Engineer: The target is an aldehyde-activating protein from Pseudomonadota, with this sequence: MYTASCLCGAIALEIDAAIDAVQLCHCRECQKAQGGAFVAVAPVPRDALRLVRGADQLASYSASPGKRRVFCRDCGSPVYSERLDAPQTVRLRVGLIDGPLAAPVDGHAFTREQVCWFHIGDDAPRHEGPRPV

The starting nanobody, numbered sequentially along its chain, is: QVQLQESGGGLVQPGGSLRLSCAASGFTLSSDDMSWVRQAPGEGREWVSSISGDGGDTYYADSVKGRFTIARDNVKNTLYLLMDSLKSDDTAVYYCARWDQKQPLRISWGQGTQVTVSS

Here is the predicted structure of the unmutated complex.
Amino acid sequence: MYTASCLCGAIALEIDAAIDAVQLCHCRECQKAQGGAFVAVAPVPRDALRLVRGADQLASYSASPGKRRVFCRDCGSPVYSERLDAPQTVRLRVGLIDGPLAAPVDGHAFTREQVCWFHIGDDAPRHEGPRPV
Amino acid sequence: QVQLQESGGGLVQPGGSLRLSCAASGFTLSSDDMSWVRQAPGEGREWVSSISGDGGDTYYADSVKGRFTIARDNVKNTLYLLMDSLKSDDTAVYYCARWDQKQPLRISWGQGTQVTVSS
Repeated sequence: MYTASCLCGAIALEIDAAIDAVQLCHCRECQKAQGGAFVAVAPVPRDALRLVRGADQLASYSASPGKRRVFCRDCGSPVYSERLDAPQTVRLRVGLIDGPLAAPVDGHAFTREQVCWFHIGDDAPRHEGPRPV
Repeated sequence: QVQLQESGGGLVQPGGSLRLSCAASGFTLSSDDMSWVRQAPGEGREWVSSISGDGGDTYYADSVKGRFTIARDNVKNTLYLLMDSLKSDDTAVYYCARWDQKQPLRISWGQGTQVTVSS
């Protein structure tokens, strides 16, 4: 089990699932949503995720309908994203996990949109588009 | 208790029309973003259309633009999907869905209504 919290601590989560890998997405939406080169996520079962506190501090944004990105309205920390076409899974922002996470990066999606100022240094698979299902 | 109940599905010929209904209880439909999602046999789910709670903005997947219309009736607390020019590829179970704003890790789903488009 993992715990996670936003920068200000108002939002807290418990994750009752294994996290064996971190996935990176290099698409332009993820760059804008994170303010960086990529987003780092772990897909977790929706029913393994419990919101311990901060329901009133959750806000969301949908760049396209049927998908939303959830963040803390107080501190701006991205928390997770979700899609109605894959409702059993939430894409948790792994940077919010408290303590160490030993899981390696297992893939890079949308490298065709990757920023030029960051170089991937691992040997994980690189996909020009979405990662394979 | 939140409940969503779809109806209005059935068998229709290509080029035909159907109106799907989603009766909502336990919340006010107009206050939330609402969506239609479909699932063909052996396939994953596909987002079809959404209507926002504020302002009533409507959105459609490219595969249904110009053929489907999402609407709501605030008096009946009912969401609709008006489906015209139906194709065999539209065959699926259609669900209405709501992201629960008070329990944000929960999605409310109906039981679904079957739409079958065949000659």

Analyst: All structures and binding changes here are computed rather than measured, with each outcome reflecting how a structure prediction model scores the interface.

Engineer: What does D54->G + W99->H do to the binder?

Analyst: D54 in CDR2 has no consistent target contact, while W99 in CDR3 rests against target G66, K67, R68, E82 and L84. The predicted effect is negative. The binder shifts, and H99 touches target P87 instead. Histidine may be too small to fill tryptophan's place, though the two mutations cannot be separated here.

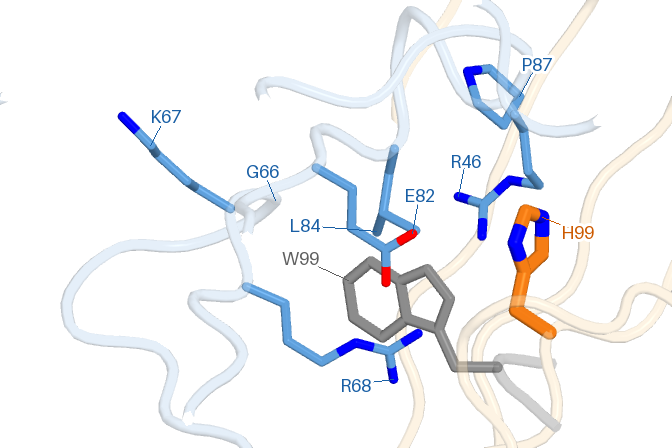
W99->H is shown with the old side chain gray, the new one orange, and target residues including G66, R68, E82, L84 and P87 blue. The close-ups each come from a single predicted structure, whose polar contacts are dashed; a bond that most other predictions lack is treated as absent in the text.

Engineer: What about P104->E on the starting design?

Analyst: P104 in CDR3 touches target L58, and its backbone hydrogen-bonds to target R68 and Y80. This candidate is inferior by the score. It has no reliable placement on the target. Losing proline may loosen the loop, and a charge probably suits the neighboring leucine poorly.

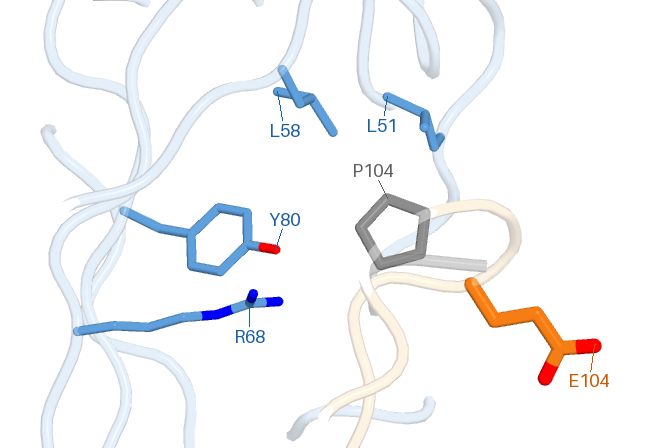
P104->E is laid onto the earlier pose beside target L51, L58, R68 and Y80.

Engineer: How does S50->I + L105->Y fare?

Analyst: S50 in CDR2 grazes target P65 and G66. L105 in CDR3 lies against target L49, R50, L51 and Y80, with a backbone hydrogen bond to R46. The pair is predicted to diminish binding sharply, and no dependable pose emerges. Tyrosine may be too bulky for the leucine's site, but S50->I could also contribute.

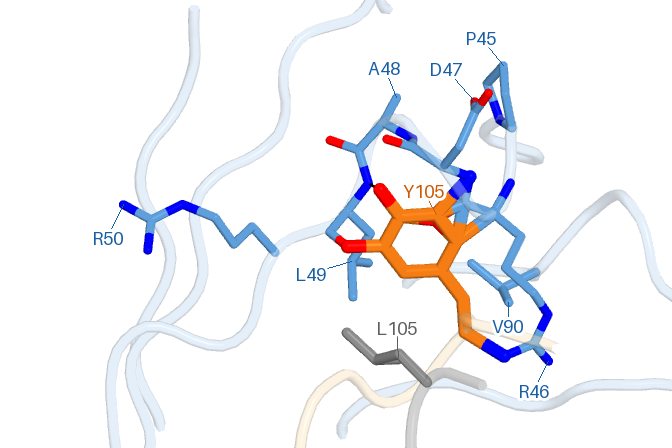
L105->Y appears with target residues including R46, L49, R50 and V90.

Engineer: And Y59->R + W99->F?

Analyst: Y59 in CDR2 touches target P65, and W99 covers target G66, K67, R68, E82 and L84. The pair is predicted to boost binding and becomes the current lead. F99 keeps those contacts and adds target R83. R59 still meets P65, although it sits near the like charge of R83.

Binder D33 now touches P65 and hydrogen-bonds to the G66 backbone. Binder S35 replaces V37 against target L84, while binder W47 leaves P65 and G66. The smaller ring may let the surfaces settle together, but this candidate alone cannot credit either mutation.

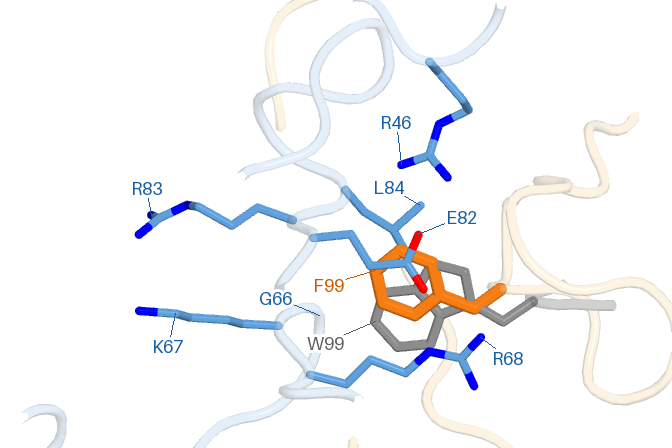
W99->F is shown among target G66, K67, R68, E82, R83 and L84.

Engineer: From that lead, what happens with R59->Y + F99->P?

Analyst: R59 touches target P65, and F99 spans target G66 to R68 and E82 to L84. The predicted effect is strongly negative, with the binder's position left uncertain. The starting design accommodates Y59, so proline is the likelier cause: it removes the aromatic ring and constrains the backbone.

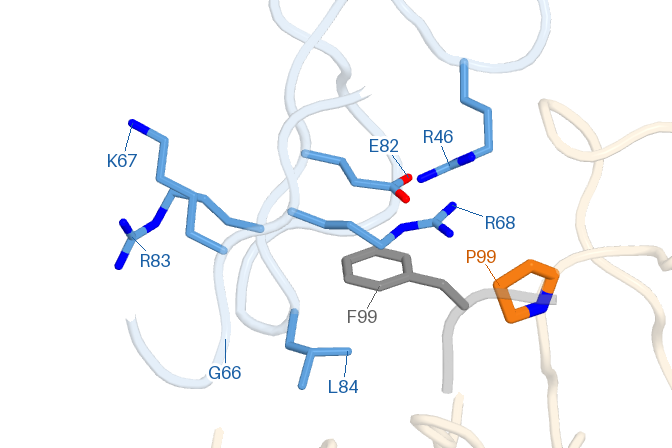
F99->P is drawn with target R46, G66 to R68 and E82 to L84.

Engineer: What does F99->W do with R59 kept?

Analyst: F99 bridges those same two target stretches. By the score, tryptophan is inferior to the current lead. It reaches the same residues and adds a hydrogen bond to target E82, while binder S35 loses target L84. This comparison isolates a preference for phenylalanine when R59 is present, perhaps because a compact fit matters more than an extra hydrogen bond.

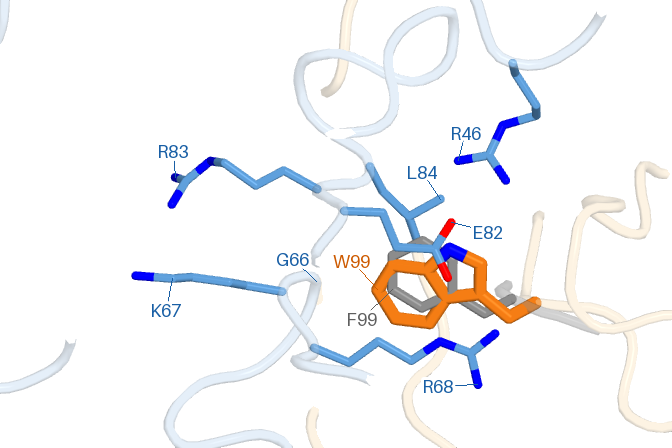
F99->W appears beside target residues including R68, E82, R83 and L84.

Engineer: How about F99->Y + D100->N?

Analyst: F99 holds its ring against the target patch around R68 and E82, and its CDR3 neighbor D100 only brushes R68. Together the mutations are predicted to destabilize the complex severely. Without a trustworthy pose, either the added hydroxyl or the lost negative charge could be responsible.

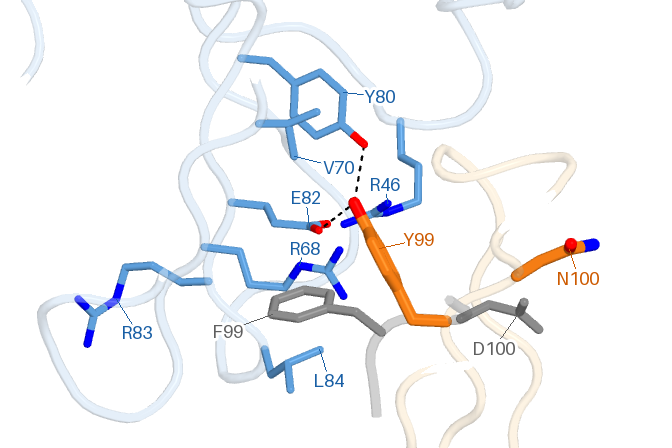
F99->Y + D100->N is shown with target R68, V70, Y80, E82 and L84.

Engineer: And F99->Y by itself?

Analyst: The original ring touches target G66 to R68 and E82 to L84. This candidate is far inferior by the score and cannot be placed reliably. The hydroxyl is therefore enough for a large loss without D100->N. It may crowd the site or become buried without a hydrogen-bond partner.

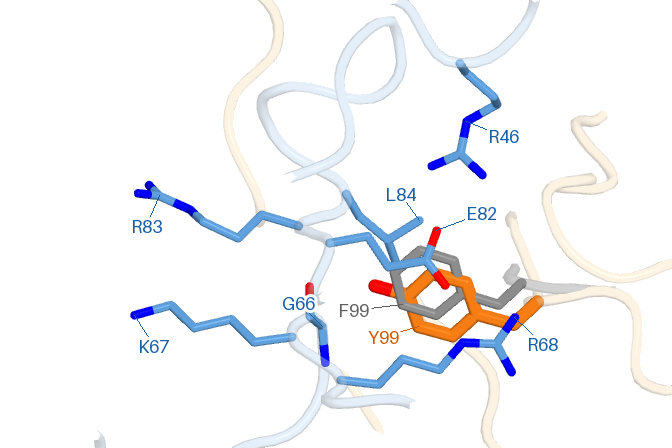
F99->Y is drawn among target G66, K67, R68, E82, R83 and L84.

Engineer: What about F99->P alone?

Analyst: It replaces the ring lying across that same patch, this time with R59 retained. Binding is predicted to diminish greatly, and the pose is unresolved. Proline needs no help from R59->Y to do this, probably because it covers little surface and may distort the start of CDR3.

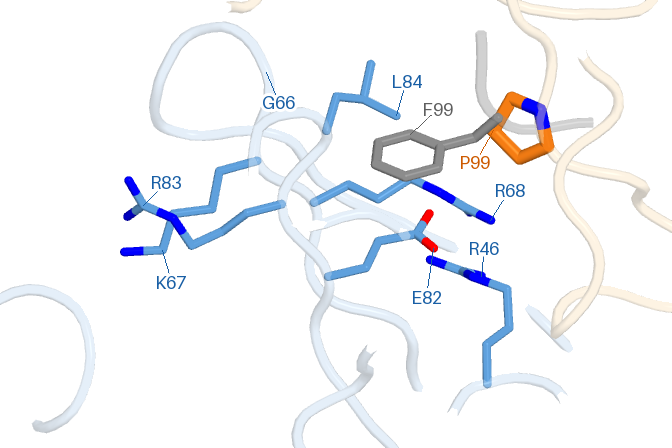
F99->P appears with target residues including G66, R68, E82 and L84.

Engineer: How does F99->Q compare with the current lead?

Analyst: F99's target neighbors include the charged K67, R68, E82 and R83. The predicted effect is very negative, and no convincing arrangement results. Those charged residues also have hydrocarbon stems, which may suit a flat nonpolar ring better than a flexible amide.

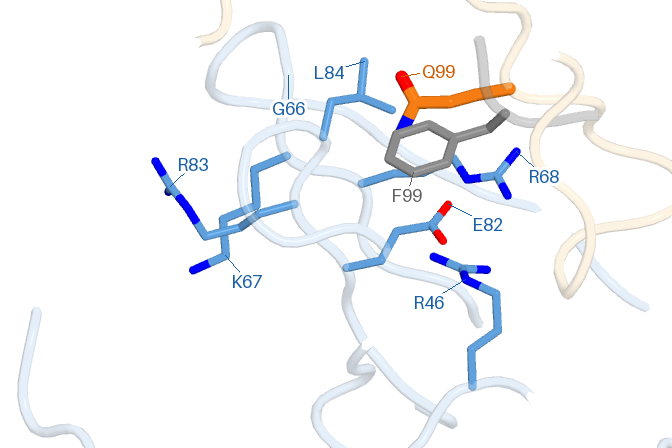
F99->Q is shown beside target K67, R68, E82, R83 and L84.

Engineer: And F99->S?

Analyst: Phenylalanine reaches both the G66 and L84 sides of the target patch. Serine is predicted to destabilize the complex markedly. Its contacts cannot be assigned with confidence, but such a short, polar side chain would probably leave most of the ring's space empty.

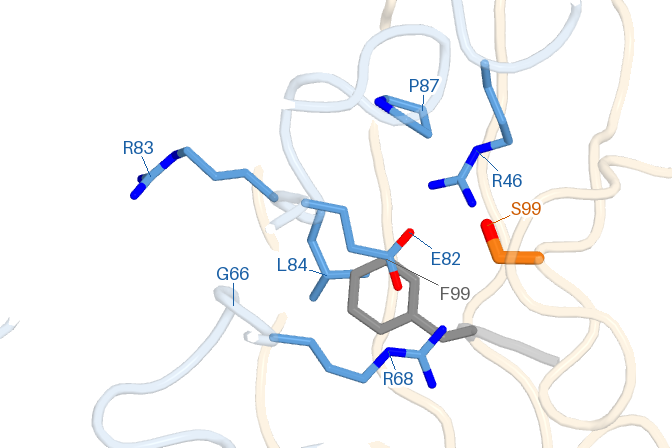
F99->S is drawn with target G66, R68, E82, L84 and P87.

Engineer: What happens with R59->L?

Analyst: R59 leans on target P65, close to target R83. The score rates this candidate far inferior. L59 only skims P65 and G66, and binder D33 loses both its P65 contact and its hydrogen bond to G66. Any relief of charge repulsion seems outweighed by a poorer fit along this target loop.

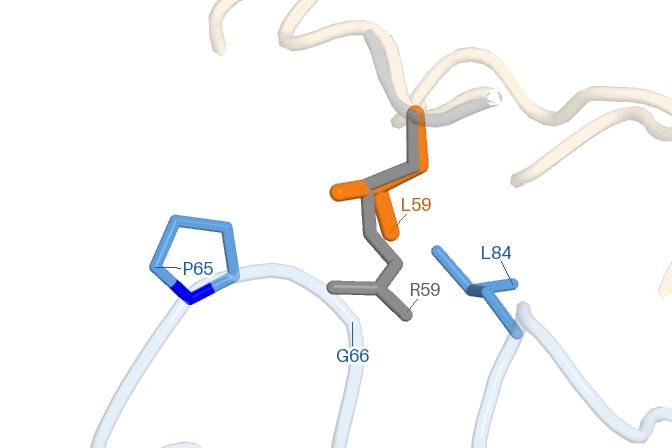
R59->L is shown near target P65, G66 and L84, with the old binder laid onto the new pose.

Engineer: What does F99->M give?

Analyst: F99 contacts target G66, K67, R68, E82, R83 and L84. Methionine has a large negative predicted effect. It keeps R68, E82 and L84 and makes a backbone hydrogen bond to R68, but loses the others. Binder D33 also loses target P65 and G66, and binder S35 loses L84, although binder P104 gains backbone hydrogen bonds. Being nonpolar is apparently insufficient here without the ring's shape.

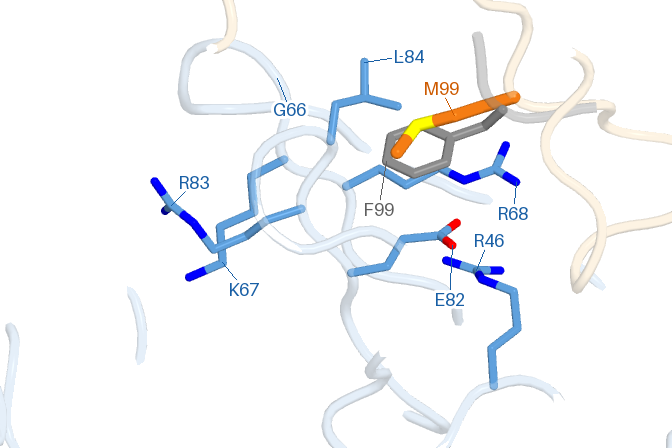
F99->M appears among target G66 to R68 and E82 to L84.

Engineer: How about I107->D?

Analyst: I107 in CDR3 nestles against target R46, L84 and P87. The mutation is predicted to diminish binding steeply, leaving no credible pose. Aspartate could in principle pair with R46, but burying its charge against leucine and proline probably costs more than that would return.

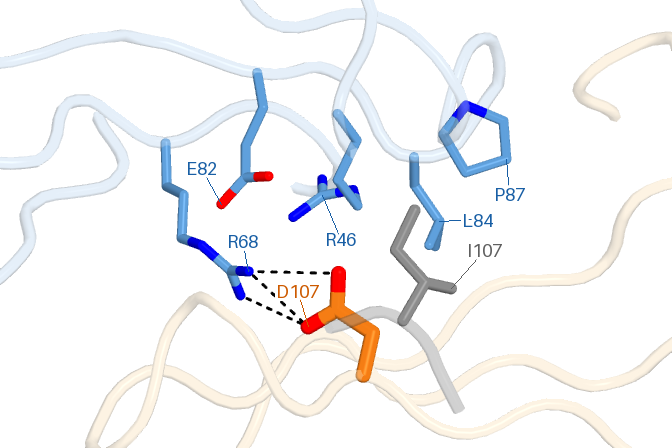
I107->D is shown with target R46, R68, E82, L84 and P87.

Engineer: And S50->V + R59->Q?

Analyst: In the current lead, both CDR2 residues touch target P65. The pair is predicted to destabilize the complex. V50 and Q59 both retain P65, and binder P104 loses target A55, so the contacts explain little. A preference for arginine's reach or charge would also fit R59->L, but the effect of valine is not isolated.

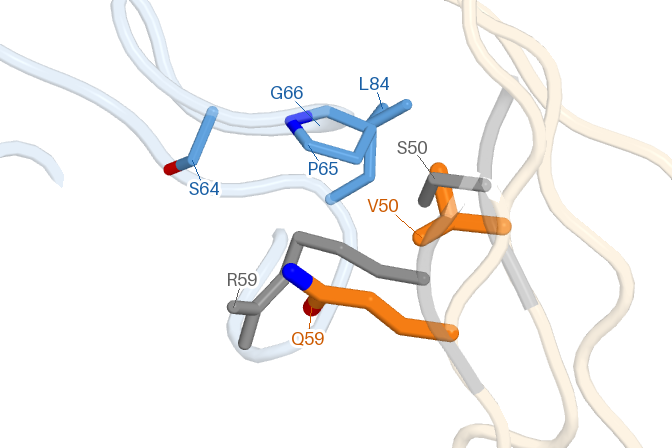
S50->V + R59->Q is drawn beside target S64, P65, G66 and L84.

Engineer: What does R98->E do?

Analyst: R98 in CDR3 makes only glancing contact with target L84. The predicted effect is positive, and this candidate becomes the current lead. E98 is just as marginal against L84, so its direct contacts do not explain the gain. The negative charge may complement target R46, K67, R68 and R83, or it may alter how CDR3 sits.

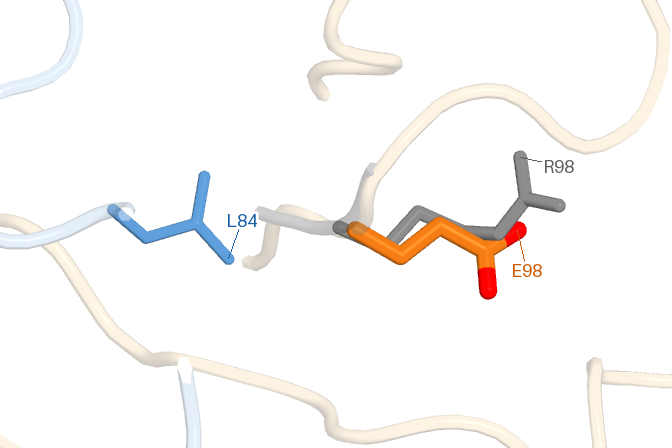
R98->E is shown next to target L84.

Engineer: Which design comes out best overall?

Analyst: The one carrying Y59->R + R98->E + W99->F is far superior to the start by the score, and its interface is predicted with confidence. Its sequence is: QVQLQESGGGLVQPGGSLRLSCAASGFTLSSDDMSWVRQAPGEGREWVSSISGDGGDTRYADSVKGRFTIARDNVKNTLYLLMDSLKSDDTAVYYCAEFDQKQPLRISWGQGTQVTVSS

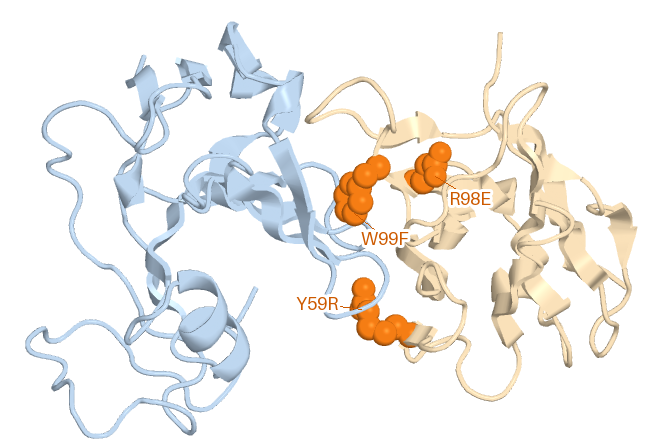
The whole final complex shows the target in pale blue and the binder in pale orange, with the side chains of Y59->R + R98->E + W99->F as orange spheres.

Engineer: What does this target want from a binder?

Analyst: The predictions favor phenylalanine at binder position 99, spanning target G66 to R68 and E82 to L84. They also favor keeping the nonpolar residues further along CDR3. In the final model, P104 meets target L51, A55 and L58, and I107 meets target R46, L84 and P87. L105 lies against target L49, R50, Y80 and V90, with a backbone hydrogen bond to R46. The binder's framework residues W47 and W109 add contact around target L84, D85 and P87.

Around target P65, the favored design uses polar side chains. Binder R59 hydrogen-bonds to the P65 backbone and forms a salt bridge with target D85, despite positive charges nearby. Binder D33 hydrogen-bonds to target S62 and the G66 backbone. At position 98, glutamate is favored over arginine even with little direct contact.

The predictions argue against tryptophan at 99, and much more strongly against tyrosine, methionine, glutamine, serine or proline there. They also disfavor leucine at 59, glutamate at 104 and aspartate at 107. Histidine at 99, tyrosine at 105 and glutamine at 59 are suspect, though each appears only alongside another mutation.